# Designing a minibinder for an Aphidinae DUF4806 protein

The target is a DUF4806 domain-containing protein from Aphidinae, possibly a single domain of it.

Target sequence: MNTISDLNAFNQKLSEDEIFCHNVINQLTYIGGKHAKAMIKRIMDKLFTNELLQLFSYSGKKGKTKFSDQMICPIIFDAVKKQSKFKNVTQNEMEEVVKYVLA

Starting binder: NPSKAELEARLDRLQDILLEDSFRNGGGDPSKLSPEEKLAMLYLSRAIDRLDDATPEERERIVAEAEELIAEARRAREEARRAAQ

All structures and binding changes described here are computational predictions, not experimental observations.

## Round 1: Q15Y

How does Q15Y, in the binder's first helix, compare with the starting design, our initial baseline?

Prediction: It ranks worse. The model cannot place either design reliably on the target, so no contact explains why the aromatic tyrosine fares worse than glutamine. The baseline stays.

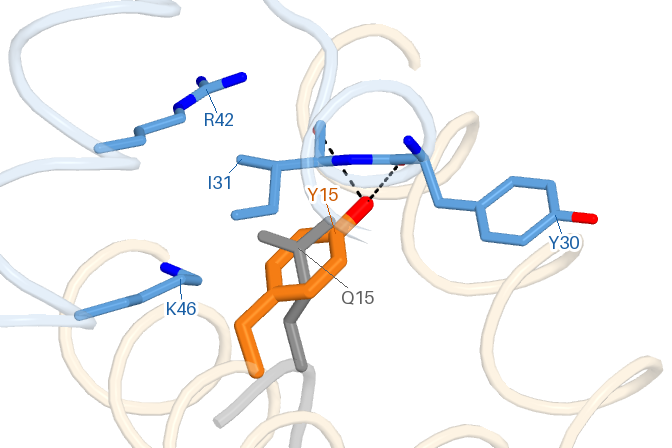
Q15Y near target Y30, I31, R42 and K46, with the old side chain gray, the new one orange and target residues blue. Only one of the repeated predictions is pictured each time, with dashes for its possible hydrogen bonds; the discussion ignores those that don't recur across predictions.

## Round 2: I48L

What happens with I48L, which moves a side-chain branch in the binder's second helix?

Prediction: Computed binding goes down. The swap preserves size and hydrophobicity, and with both poses uncertain, the cause is unclear. I48 is retained.

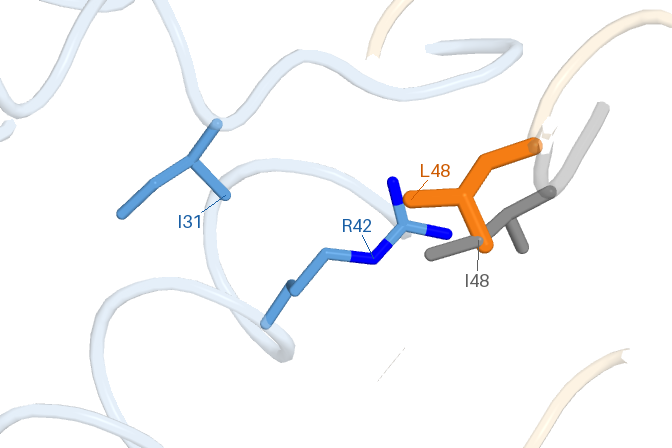
I48L with target I31 and R42.

## Round 3: G28A + D29N + D49W

How does the binder fare with G28A + D29N in its loop, plus D49W in the second helix?

Prediction: The variant underperforms in silico and is dropped. It trades two negative charges for an amide and a bulky ring while restricting the loop, but no dependable pose shows which change matters.

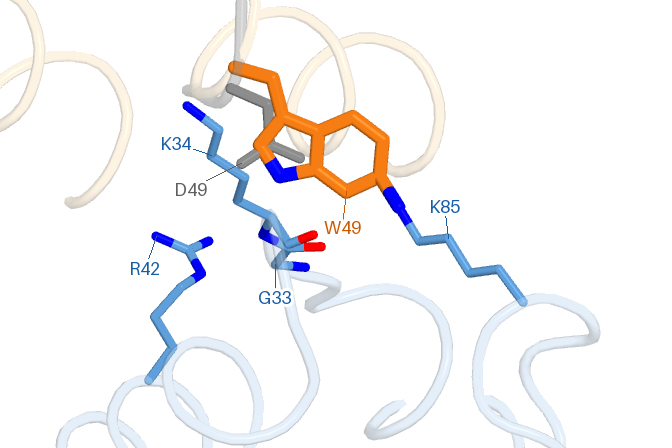
D49W with target G33, K34, R42 and K85.

## Round 4: L19I + G28I + L42D

What comes of L19I in the first helix, G28I in the loop and L42D in the second helix?

Prediction: This is a poorer predicted binder. Isoleucine limits the loop's freedom, and aspartate puts a charge in place of a hydrophobic group. Placement remains uncertain, so neither can be blamed, and the baseline holds.

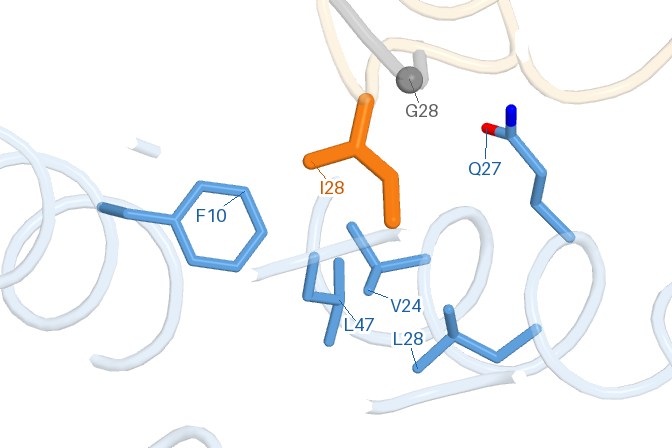
G28I with target F10, V24, Q27, L28 and L47, the old binder overlaid on the new pose.

## Round 5: D12E + S22M + G28D

What is the effect of D12E + S22M in the first helix, together with G28D in the loop?

Prediction: The combination is inferior by the score. It lengthens an acid, replaces a hydroxyl with a greasy chain and charges the loop. Again there are no trustworthy contacts to interpret, and the starting design stays.

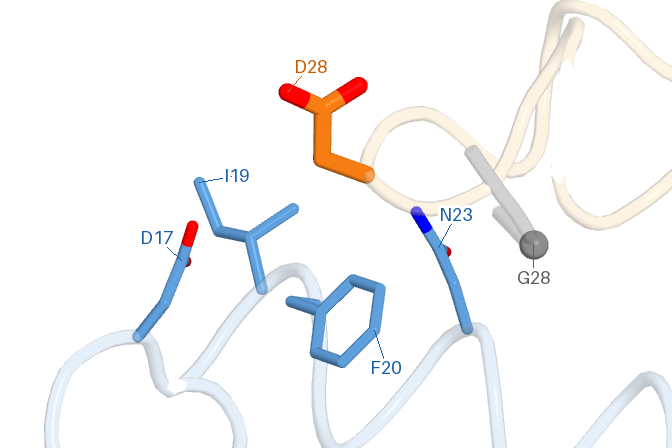
G28D with target D17, I19, F20 and N23, the old binder overlaid on the new pose.

## Round 6: D16N

What does D16N do by turning a first-helix acid into an amide?

Prediction: Computed binding goes up. The binder now takes a credible pose, with its N16 hydrogen-bonded to target K46. Aspartate could also pair with lysine, so that bond alone does not explain the gain; shedding a charge near other binder acids may contribute. D16N enters the baseline.

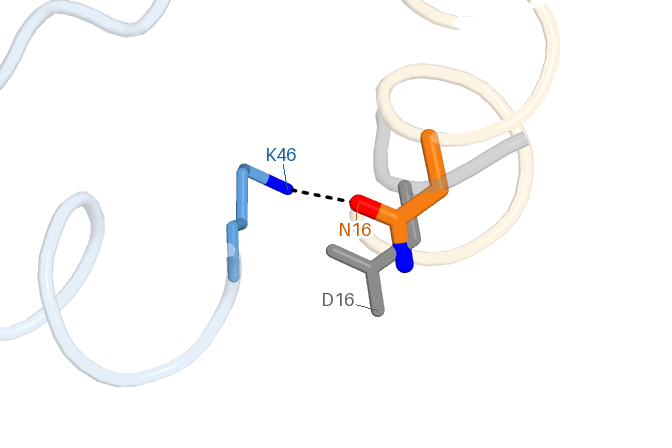
D16N with target K46.

## Round 7: G28P + L42R

How does the baseline respond to G28P in the loop and L42R in the second helix?

Prediction: The pair ranks worse. Binder G28 grazes target N23 and Q27 in the baseline, and binder L42 grazes target Y30, whereas the variant cannot be placed with confidence. Either the stiffer loop or the long, charged arginine could be responsible. Neither swap is kept.

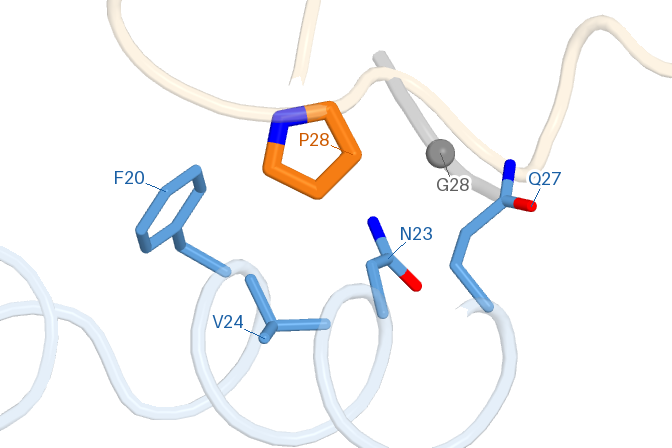
G28P with target F20, N23, V24 and Q27, the variant overlaid on the earlier pose.

## Round 8: G28P + K38N + M41V

What if G28P comes with K38N + M41V, which shorten two second-helix side chains?

Prediction: This is a far better predicted binder, and its pose shifts. Where glycine only skimmed target N23 and Q27, binder P28 rests against target F10 and L47, hydrophobic partners that suit a proline ring. Binder N38 lightly meets target Q27, whereas K38 had no lasting contact. Binder V41 lies against target Y30, as methionine did.

Elsewhere, binder E8 and D12 gain salt bridges to target K34 and R42, respectively, and binder Q15 hydrogen-bonds to R42. Binder L19, P30 and L33 lose their respective packing with target I31, N26 and Y30. No single swap can claim the gain, though G28P's different fates show that its companions matter. All three join the baseline.

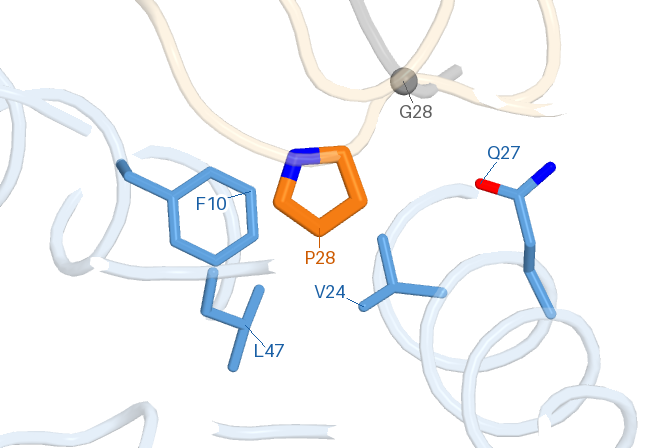
G28P with target F10, V24, Q27 and L47, the old binder overlaid on the new pose.

## Round 9: E8D + L19V + L33M

What follows from E8D + L19V in the first helix and L33M in the loop?

Prediction: Computed binding falls sharply, and the pose becomes unreliable. In the baseline, binder E8 forms a salt bridge with target K34, binder L19 sits against target Q27, and binder L33 brushes Q27. The shorter aspartate and valine may fall short of their partners, but methionine could also be at fault. The set is discarded.

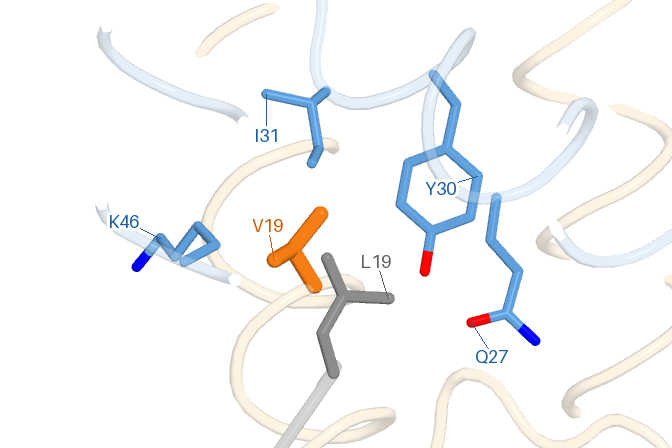
L19V with target Q27, Y30, I31 and K46.

## Round 10: E8T + S22F + P30L

How do the first-helix swaps E8T + S22F fare alongside P30L in the loop?

Prediction: They underperform badly in silico, leaving no dependable pose. Threonine cannot reproduce binder E8's salt bridge to target K34, nor phenylalanine the hydrogen bond from binder S22's hydroxyl to target Q27. Leucine replaces a proline nestled against target N23, V24 and Q27. Any of these could hurt, and the baseline is unchanged.

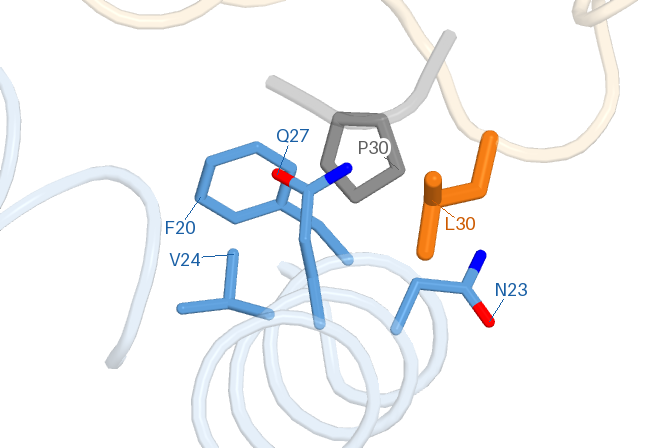
P30L with target F20, N23, V24 and Q27, the variant overlaid on the earlier pose.

## Round 11: F23Y + G27L

What is the result of F23Y in the first helix plus G27L in the loop?

Prediction: The variant is far inferior by the score and has no reliable placement. Binder F23 had nestled among target Q27, L28, I31, K46 and L47, a largely hydrophobic setting that may not accommodate tyrosine's hydroxyl. Binder G27 had only skimmed target M1 and F10, but leucine could crowd or reshape the loop. Both swaps are set aside.

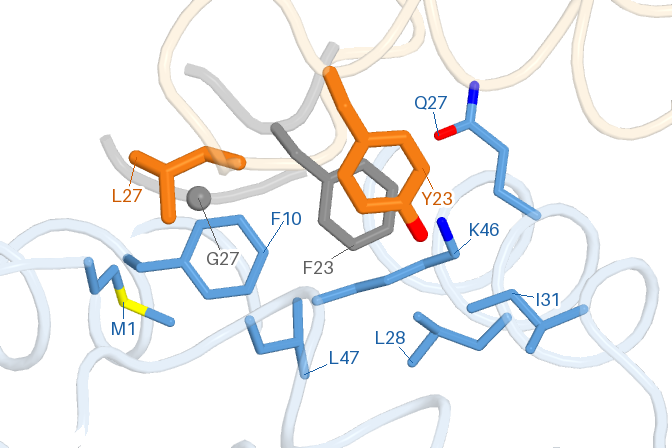
F23Y + G27L with target M1, F10, Q27, L28, I31, K46 and L47.

## Round 12: P30S + A73I

Where does the design stand after P30S in the loop and A73I in the third helix?

Prediction: It outperforms the baseline in silico. Binder P30 lay against target N23, V24 and Q27. S30 instead lies against N26 and Q27 and hydrogen-bonds to the backbone of N23 through both its own backbone and its side chain. Serine offers a hydroxyl and a backbone NH that proline lacks, which plausibly helps. Binder position 73 has no persistent target contact before or after, although an indirect effect is possible.

Binder L19 regains packing with target I31, and binder S22 and P28 settle against target Q27. The E8–K34 and D12–R42 binder–target salt bridges disappear, as does binder Q15's hydrogen bond to the target Y30 backbone, so these seem dispensable. Both swaps are carried forward.

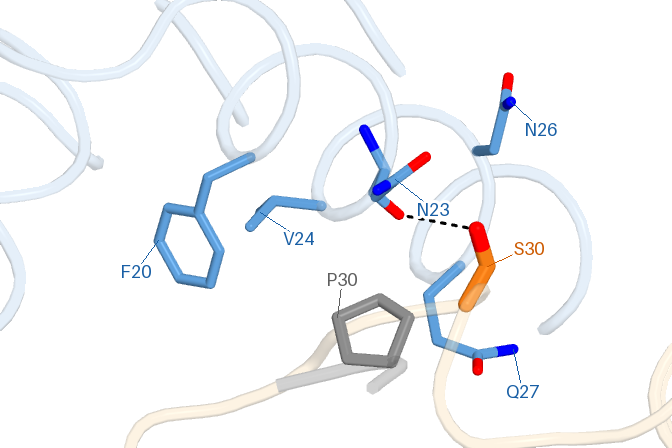
P30S with target F20, N23, V24, N26 and Q27.

## Round 13: Q15E + L33K

What happens when Q15E + L33K add charges to the first helix and the loop?

Prediction: The design ranks far worse and adopts a different pose. Binder Q15 had hydrogen-bonded to target K46 and the I31 backbone, while E15 holds no lasting contact, perhaps because glutamate lacks the amide's hydrogen-bond donor. Binder position 33 trades a light touch on target Q27 for a backbone hydrogen bond to target D6. The two effects cannot be separated, and the baseline stands.

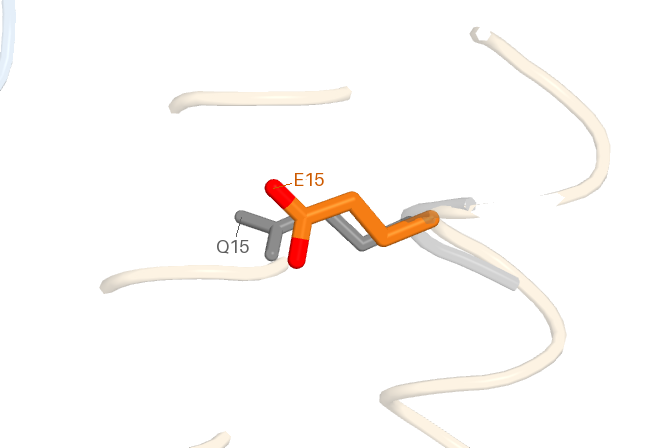
Q15E, with the old binder overlaid on the new pose and no target residue close enough to draw.

## Round 14: N38K

What does N38K do by restoring the original lysine in the second helix?

Prediction: Computed binding drops steeply. Binder N38 both hydrogen-bonds to target Q27 and leans on target Y30; lysine keeps only the Y30 contact. Binder F23 gains packing with Q27, but binder S22 loses it. Binder S30's backbone-to-backbone bond with target N23 and binder S45's bond to the target G33 backbone also vanish. The short amide appears to help align the wider interface, and N38 stays.

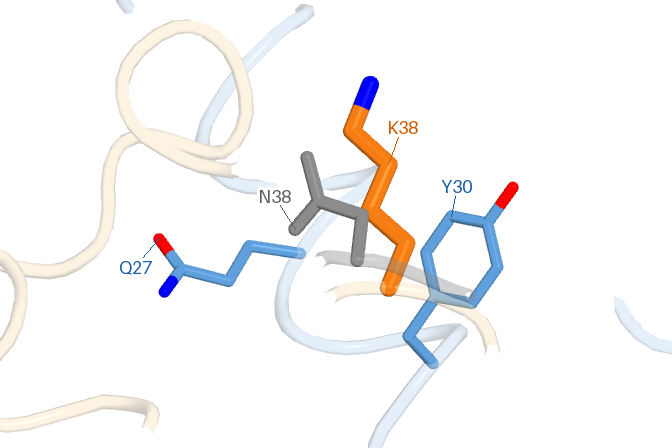
N38K with target Q27 and Y30.

## Round 15: L33G

How does L33G, which removes a loop side chain, affect the binder?

Prediction: It becomes a much poorer predicted binder, without a trustworthy pose. Binder L33 makes only glancing contact with target Q27, too little to explain the loss. Leucine may instead brace the loop, which glycine would leave more flexible. L33 is retained.

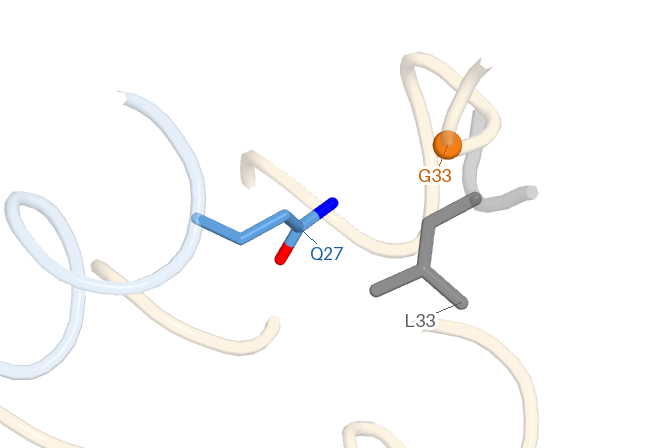
L33G with target Q27.

## Round 16: N38L + V41F

What comes of N38L + V41F, which make the second helix more hydrophobic?

Prediction: The pair is far inferior by the score, and its placement is uncertain. Binder N38 and V41 both lay against target Y30. Leucine cannot supply asparagine's hydrogen bond to target Q27, echoing round 14, and phenylalanine may be too bulky beside Y30. Their shares of the loss are unknown, and neither is kept.

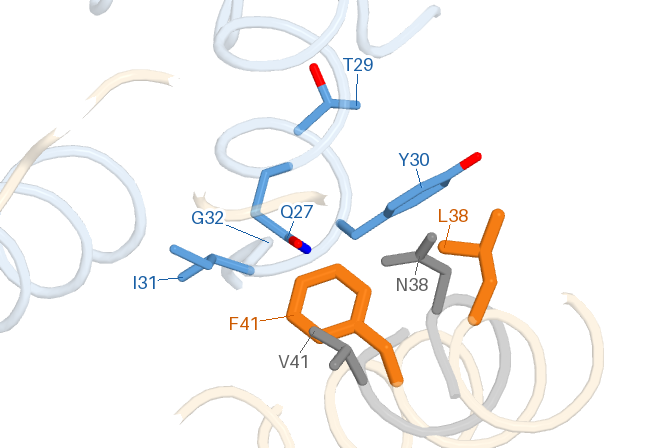
N38L + V41F with target Q27, T29, Y30, I31 and G32, the variant overlaid on the earlier pose.

## Round 17: L33A

How does L33A fare, leaving a methyl group at this loop position?

Prediction: It ranks far worse. Alanine grazes target Q27 just as leucine does, yet binder S22 loses its packing with Q27, and binder F23 loses target I31 and K46. Together with L33G, this suggests that leucine's bulk supports the binder's shape and positions other contact residues. The baseline keeps L33.

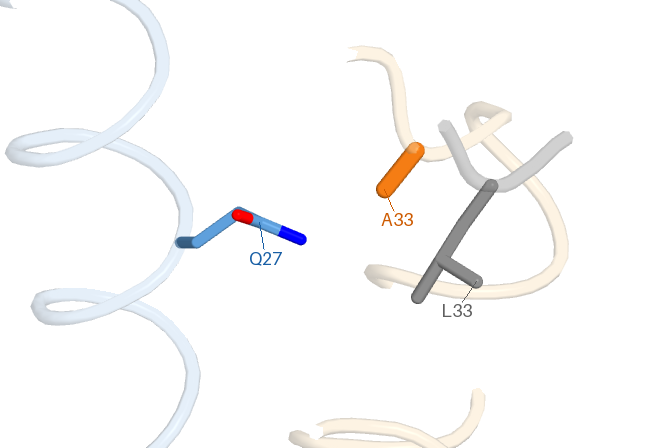
L33A with target Q27.

## The resulting design

The best design overall comes from round 12 and carries D16N + G28P + P30S + K38N + M41V + A73I. It is a far better predicted binder than the start, with a confidently modelled interface.

Final binder: NPSKAELEARLDRLQNILLEDSFRNGGPDSSKLSPEENLAVLYLSRAIDRLDDATPEERERIVAEAEELIAEIRRAREEARRAAQ

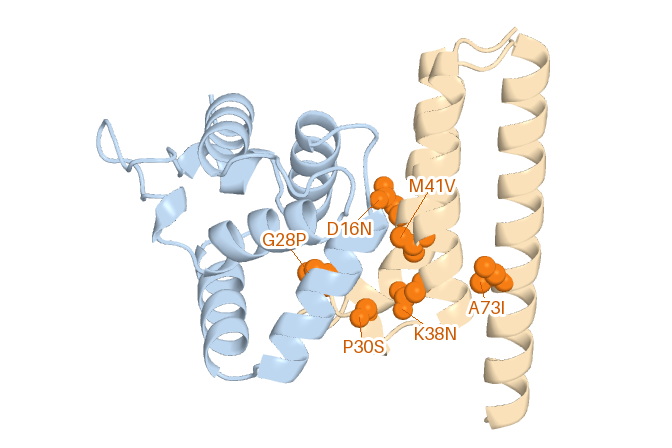
The final complex, with the target pale blue, the binder pale orange and side chains that differ from the start as orange spheres.

## What this target wants from a binder

The predictions favor a hydrophobic center, with binder L19 and F23 against target I31 and K46, F23 also reaching L47, and binder P28 against target F10 and L47. Binder V41 and L42 cover target Y30, while binder D29 rests on target F20.

Around this center, they favor neutral hydrogen-bonding side chains. Binder Q15 and N16 engage target K46, binder S22 and N38 engage target Q27, and binder S30 meets the target N23 backbone. Binder Q15 and S45 also bond to the target backbone at I31, with S45 reaching G33 as well. Acids complement the target's basic residues: binder D12 pairs with K46, D49 with R42, and D52 with K34.

Single swaps give the clearest guidance on the binder: prefer asparagine to aspartate at 16 and to lysine at 38, and avoid shrinking L33 to glycine or alanine, however slight its target contact. Less certainly, since these swaps came in groups, the predictions discourage charges at 15 and 42, a shorter side chain at 19, a hydroxyl on F23, and added bulk at 22, 27 and 41.